# A nanobody against an archaeal DUF59 protein

The surface this nanobody covers on its target, a DUF59 domain-containing protein from Archaea, combines helix, loop and strand. One helix presents basic and aliphatic side chains beside a glycine, a short polar segment lies nearby, and a β-strand offers backbone groups for hydrogen bonding.

Target sequence: MKPKKVLAVKRRLTRLIGTWKDPHTEQSLSETSQIQGLEVTETGKVNIAVVPERPHCPCCLFDLRDLRLKITQIKGVTSVEMIVTGVPAAERWTRVLNPQ

Starting binder: EVQLVESGGGVVQPGGSLRLSCAASGFFLELSANYWYRQAAGIERELIASISTGDIIRYVKSVKGRFTISRDNSENTMYLQMNSLRAEDTGLYYCATRLLFDLENPRELHWGQGTLVTVSS

Folding the sequences together gives this model.
């Protein structure tokens, strides 16, 4: 994938994230510290690291699952890996969000 | 290299207006979370306005209705239009950004050097 096409995927991704509202706050996902990292590779893989707003809330988990699904639908995205950090059950969240 | 350069500060009377600019280089403002902060003498920096990558804009109560944040992606520049200025708006104004695609330090804010705004009669 050419650098211009990677940039286009980055723009689509940040637009989605910048308008995605957390179920517990009025802020967009891009304004909060919930996004711990983003990467778009030359093959169209998206790597995203997140901290859930509430560490034990099922609605936060479902919201992140829905976000991951929306990211998979972005033009140029070939795969998505969503890593959860910063909460006690982070490894379990990560396994649930990234089914094999 | 990541740089933010503020400009447009100056001395103005109460009720006056100023427009601050924040020119970015080394990254795209449209791919980052962008903020205006200010710092009065002897006080910690205060967040006053933000604009998301999806153009969701937020202001603190003390400036809402008087200040307007905007971003021009073609110029890679962010602006703060300040109207109805008051003496308590005096301070050093900073733009700040968080690079969403920074794999090493994704939570770190990058700062400009600041531009001074003085509101005095």
């Amino acid at each position: 994938m050419k650098p211009k096409k990677v940039l286009a995927v980055k723009r689509r991704l940040t637009r989605l994230i910048g308008t995605w509202k957390d179920p517990h706050t009025e802020q967009s996902l891009s304004e909060t510290s919930q996004i711990q990292g983003l990467e778009v590779t030359e093959t169209g893989k998206v790597n995203i690291a997140v901290v859930p707003e509430r560490p034990h809330c099922p609605c936060c988990l479902f919201d992140l699952r829905d976000l991951r699904l929306k990211i998979t639908q972005i033009k140029g995205v070939t795969s998505v890996e969503m890593i959860v950090t910063g909460v006690p059950a982070a490894e379990r969240w990560t396994r649930v969000l990234n089914p094999q | 290299e990541v740089q933010l350069v503020e400009s447009g500060g100056g001395v103005v009377q109460p009720g006056g207006s100023l427009r601050l600019s924040c020119a970015a280089s080394g990254f795209f403002l449209e791919l980052s979370a962008n903020y205006w902060y200010r710092q009065a003498a002897g006080i910690e920096r205060e967040l006053i306005a933000s604009i998301s990558t999806g153009d969701i804009i937020r202001y603190v109560k003390s400036v809402k209705g008087r200040f307007t944040i905007s971003r021009d992606n073609s110029e890679n520049t962010m602006y703060l239009q300040m109207n109805s200025l008051r003496a308590e708006d005096t301070g050093l104004y900073y733009c700040a950004t968080r690079l969403l695609f920074d794999l090493e330090n994704p939570r770190e804010l990058h700062w400009g050097q600041g531009t001074l705004v003085t509101v005095s009669s």

Residues are numbered sequentially along each chain, not by an antibody convention. The binder's CDR1 loop meets the target helix from L7 to T14, CDR2 lies across target G18, S30 and E31, and CDR3 reaches both the helix and the strand around target L38.

Each variant is made from, and compared with, the best design so far, called the incumbent. All structures and outcomes here are computational predictions assessed at the interface, not measurements.

## S52Q/F101V

I'd call S52Q/F101V a predicted loss for binding. In CDR2, glutamine trades serine's hydrogen bond to the target G18 backbone for one to S30. In CDR3, valine still touches target K10 and L38 but loses L13 and T14, which the phenyl ring reaches. Reduced nonpolar packing is a plausible cause, although the two substitutions cannot be judged separately.

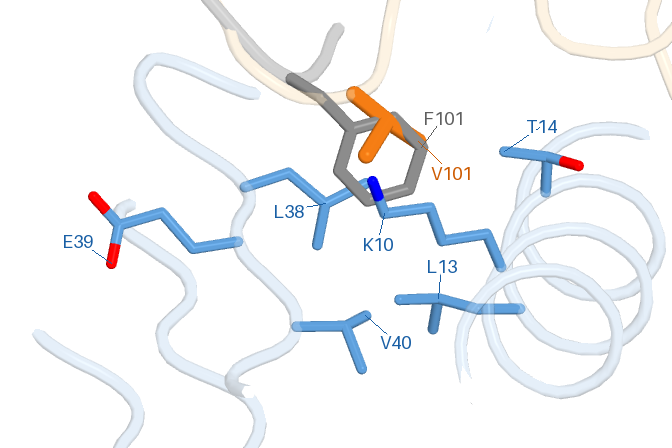
Binder F101V, with the old side chain in gray, the new one in orange, and target K10, L13, T14, L38, E39 and V40 in blue. Only one of the repeated predictions is pictured each time, with dashes for its possible hydrogen bonds; the text counts only contacts that most of the models share.

## E30D

From what the model says, E30D likely has little effect on binding. The shorter acid in CDR1 keeps both the packing and the salt bridge with target R11, so either carboxylate appears to serve. Binder L100 loses its contacts with target L38, at no evident net cost. The starting design remains the incumbent.

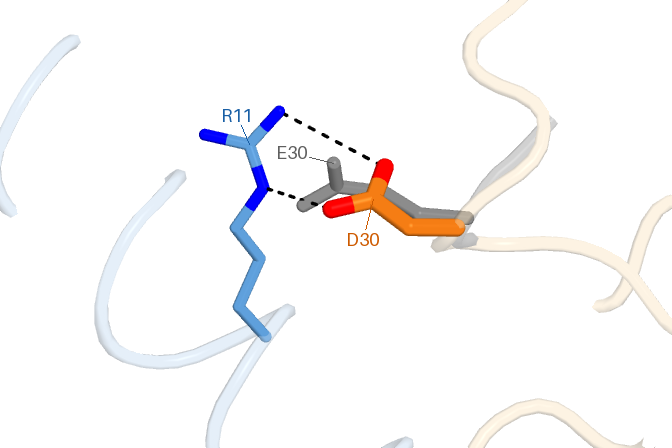
Binder E30D beside target R11.

## F28T

In this binder, F28T is predicted to leave binding about the same. The CDR1 phenylalanine rests on target L7, whereas threonine finds no lasting partner, suggesting that this contact is dispensable. Target E31 also exchanges its contacts with binder Y35, S50 and S52 for a salt bridge with binder R58. The substitution is not kept.

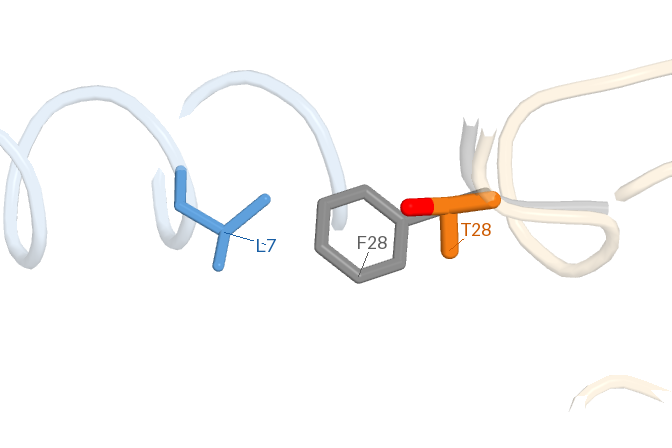
Binder F28T beside target L7.

## D55E

The computed verdict on D55E is detrimental. Either acid at this CDR2 position only grazes target R15. Target E31 changes partners just as it does in the neutral F28T variant, so the contacts do not explain the loss.

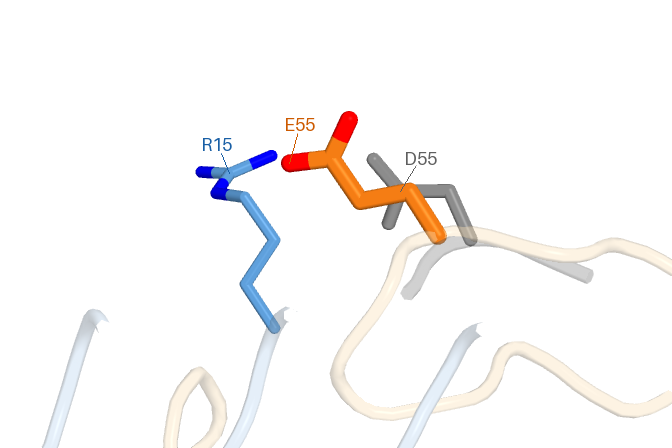
Binder D55E near target R15.

## R98L

Per the model, R98L probably impairs recognition of the target. The CDR3 arginine hydrogen-bonds to the backbone of target S30, T32 and I35. Leucine has no side-chain donors and makes no stable contact, which suggests that this stretch of backbone prefers a long, polar partner.

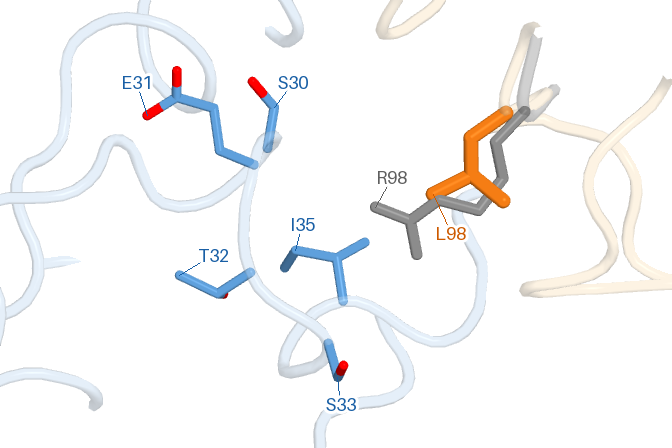
Binder R98L with target S30, E31, T32, S33 and I35.

## G54A

On the prediction, I'd count G54A a loser. The CDR2 glycine lightly brushes target T14, R15, G18 and T19. With alanine, the binder cannot be placed reliably, so there are no new contacts to interpret. The loop may need glycine's small size or its backbone freedom.

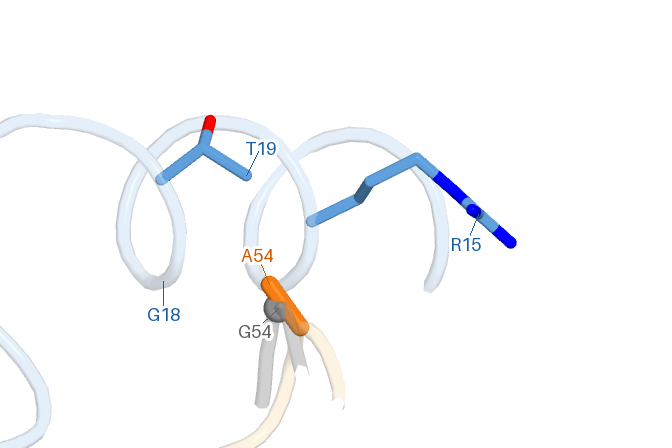
Binder G54A near target R15, G18 and T19.

## L31H

The model suggests that L31H diminishes binding. The CDR1 leucine lies against target K10, R11 and T14, and histidine loses R11. Hydrogen bonds from binder R98 to target T32 and from binder L100 to target L38 also disappear. An aliphatic group may suit the hydrocarbon stems of lysine and arginine better than a polar ring does.

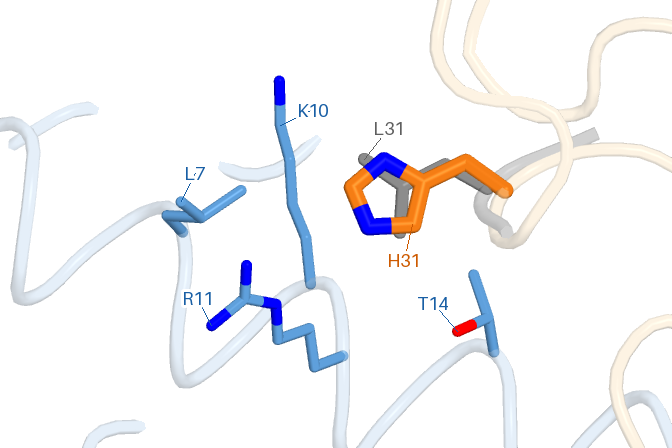
Binder L31H with target L7, K10, R11 and T14.

## Y35L/R98K

In this binder, Y35L/R98K is expected to reduce binding. Leucine in CDR1 cannot make tyrosine's hydrogen bond to the target E31 backbone. Lysine keeps the bond to target T32 but loses S30 and I35. As with R98L, the broad guanidinium group may be missed, though the paired change leaves the blame uncertain. The starting design is still the incumbent.

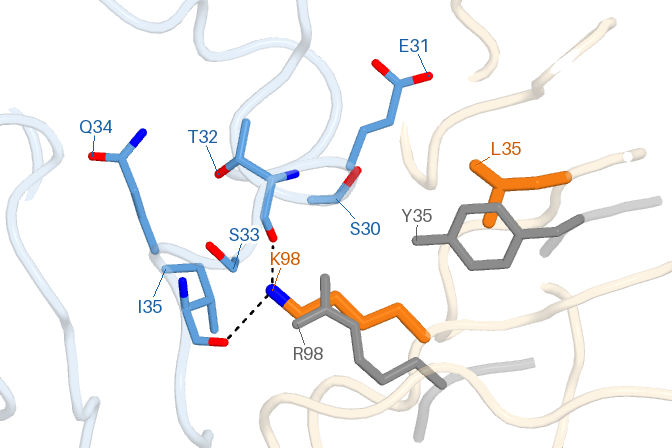
Binder Y35L/R98K with the target segment from S30 to I35.

## S52F

For S52F, the computed verdict is beneficial. Phenylalanine gives up serine's hydrogen bond to target G18 and lies against S30 and E31. Binder I56 gains target S28, binder F101 gains target V40, and binder R58 forms a salt bridge with target E31, while binder Y35, S50 and T53 lose hydrogen bonds. Broader packing appears to outweigh those losses. This variant becomes the incumbent.

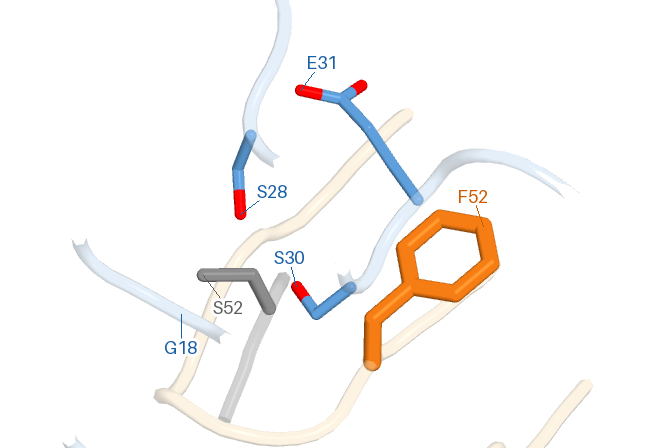
Binder S52F with target G18, S28, S30 and E31.

## A33Y/L103R

According to the model, A33Y/L103R probably leaves recognition much as it is. Tyrosine in CDR1 reaches target S30, where alanine has no steady contact. Arginine in CDR3 forms a salt bridge with target E39 but gives up leucine's packing on G37 and L38. Binder F52 meanwhile moves from target E31 toward T14, I17 and G18. Gains and losses may cancel, and neither substitution is carried forward.

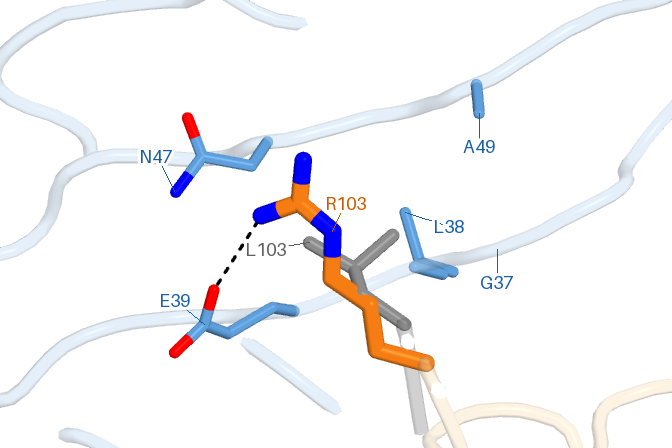
Binder L103R with target G37, L38, E39, N47 and A49.

## D102Q

I'd call D102Q a predicted winner. This CDR3 residue pairs its backbone with that of target L38 both before and after the change, and the new contact is binder L100 packing against L38. The neutral amide may help the loop settle along the strand, an indirect effect. The incumbent now carries S52F/D102Q.

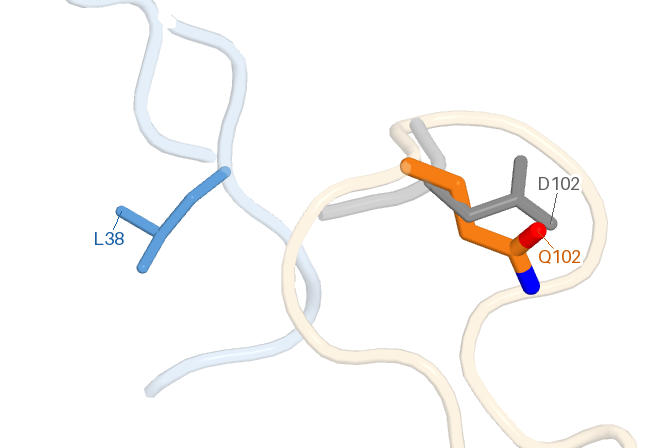
Binder D102Q beside target L38.

## F101L

Going by the model, F101L likely weakens binding. Leucine retains target K10, T14 and L38 but loses L13 and V40, and the binder shifts, rearranging its CDR2 contacts. Valine also loses L13 in the earlier paired variant, so the aromatic ring seems better able to span helix and strand.

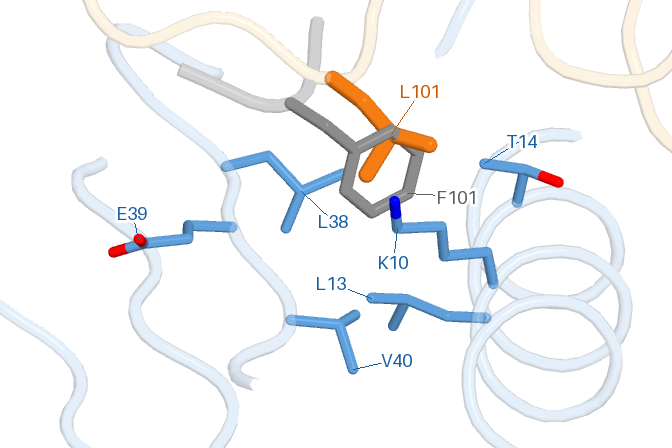
Binder F101L with target K10, L13, T14, L38, E39 and V40.

## E30D/E104P

In this binder, E30D/E104P boosts predicted binding. Aspartate keeps the salt bridge to target R11 but not the packing. Neither residue at CDR3 position 104 holds a target contact, yet binder L103 gains target N47, and binder N105 replaces P106 against target Q36, adding a hydrogen bond to its backbone.

Proline may stiffen the loop in a useful shape. E30D alone is neutral in the starting design, which hints at E104P as the cause, but the proline is never tested alone. Both substitutions join the incumbent.

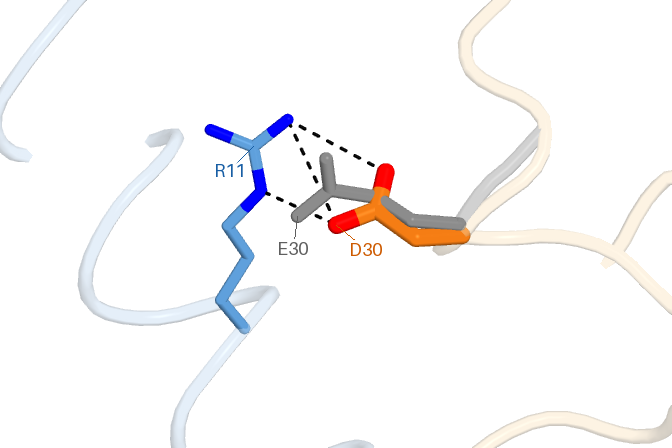
The binder's E30D substitution next to target R11.

## G54T

The computed verdict on G54T is strongly detrimental. Threonine presses against target R15 and G18, while binder T53 loses its backbone hydrogen bond to target S30. Binder I56 and F101 also part from target S28 and T14, respectively. A side chain here appears to gain local contact by displacing its neighbors.

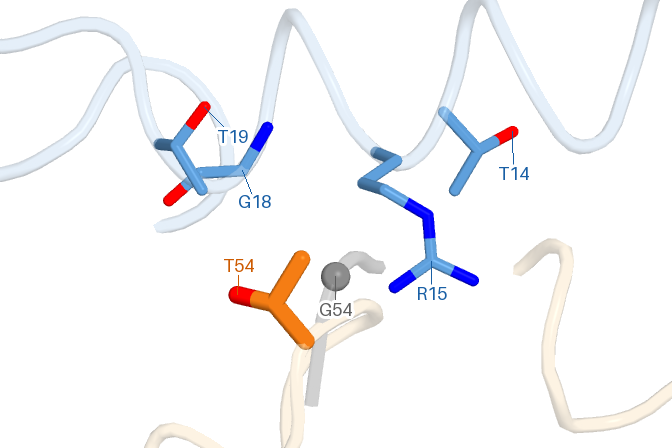
Binder G54T with target T14, R15, G18 and T19.

## L31I

Per the model, L31I probably impairs recognition severely. Isoleucine touches target K10 and R11 just as leucine does. The losses appear in CDR3, between binder L100 and target L38, binder F101 and target T14, and binder N105 and the target Q36 backbone. Branching nearer the main chain may disturb how the loops fit together, but the local contacts do not explain so large an effect.

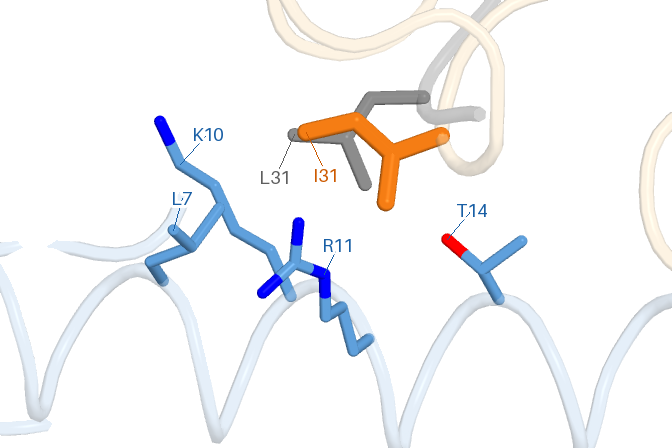
Binder L31I with target L7, K10, R11 and T14.

## G54N

I'd rate G54N a predicted loss. Asparagine packs against target G18, but as with threonine, binder T53 loses its backbone bond to target S30 and binder I56 leaves target S28. Binder L103 also loses target L38. With alanine, threonine and asparagine all faring worse, the likely problem is having a side chain here at all.

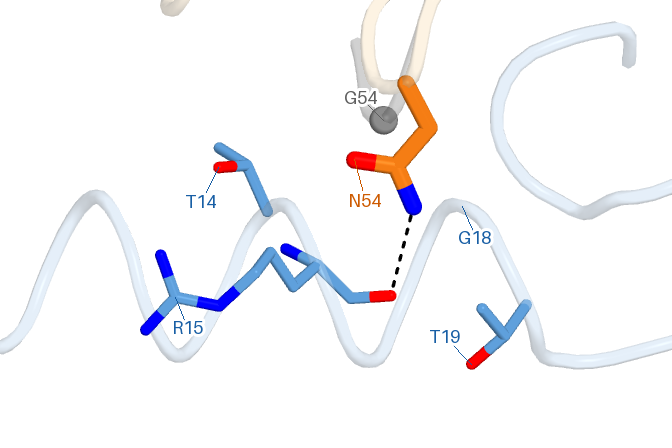
Binder G54N with target T14, R15, G18 and T19.

## The resulting design

The best design carries E30D/S52F/D102Q/E104P. It is predicted to bind far better than the starting nanobody, and its interface is modelled with confidence.

Final binder: EVQLVESGGGVVQPGGSLRLSCAASGFFLDLSANYWYRQAAGIERELIASIFTGDIIRYVKSVKGRFTISRDNSENTMYLQMNSLRAEDTGLYYCATRLLFQLPNPRELHWGQGTLVTVSS

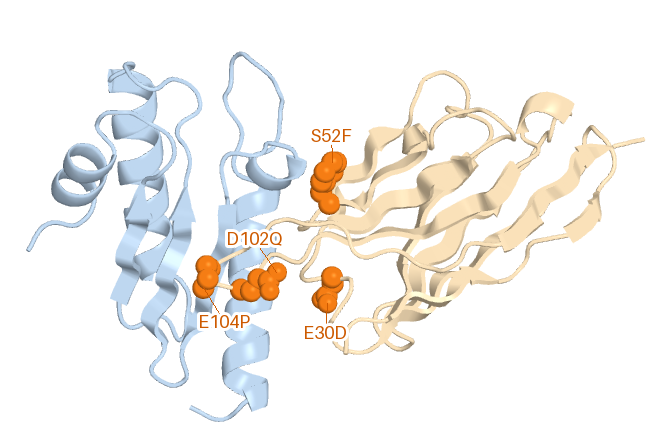
The final complex, with the target in pale blue, the binder in pale orange, and the side chains changed by E30D/S52F/D102Q/E104P as orange spheres.

## What this target wants from a binder

Against the target helix, the predictions favor leucine at binder position 31 and phenylalanine at 101, which bridges to the strand. Either acid at binder position 30 pairs with target R11. In CDR2 they favor phenylalanine at 52, over target S30 and E31, and glycine at 54. Along the target strand they favor backbone pairing by CDR3, with glutamine at 102 and, less certainly, proline at 104. Arginine is the safest choice at binder position 98, although its early hydrogen bonds are not among the final contacts.

The changes to avoid are a side chain at binder position 54, a smaller aliphatic residue at 101, and histidine or isoleucine at 31. Substitutions that look conservative, such as L31I and D55E, can still lower predicted binding, and a new contact should be weighed against what the surrounding loops lose.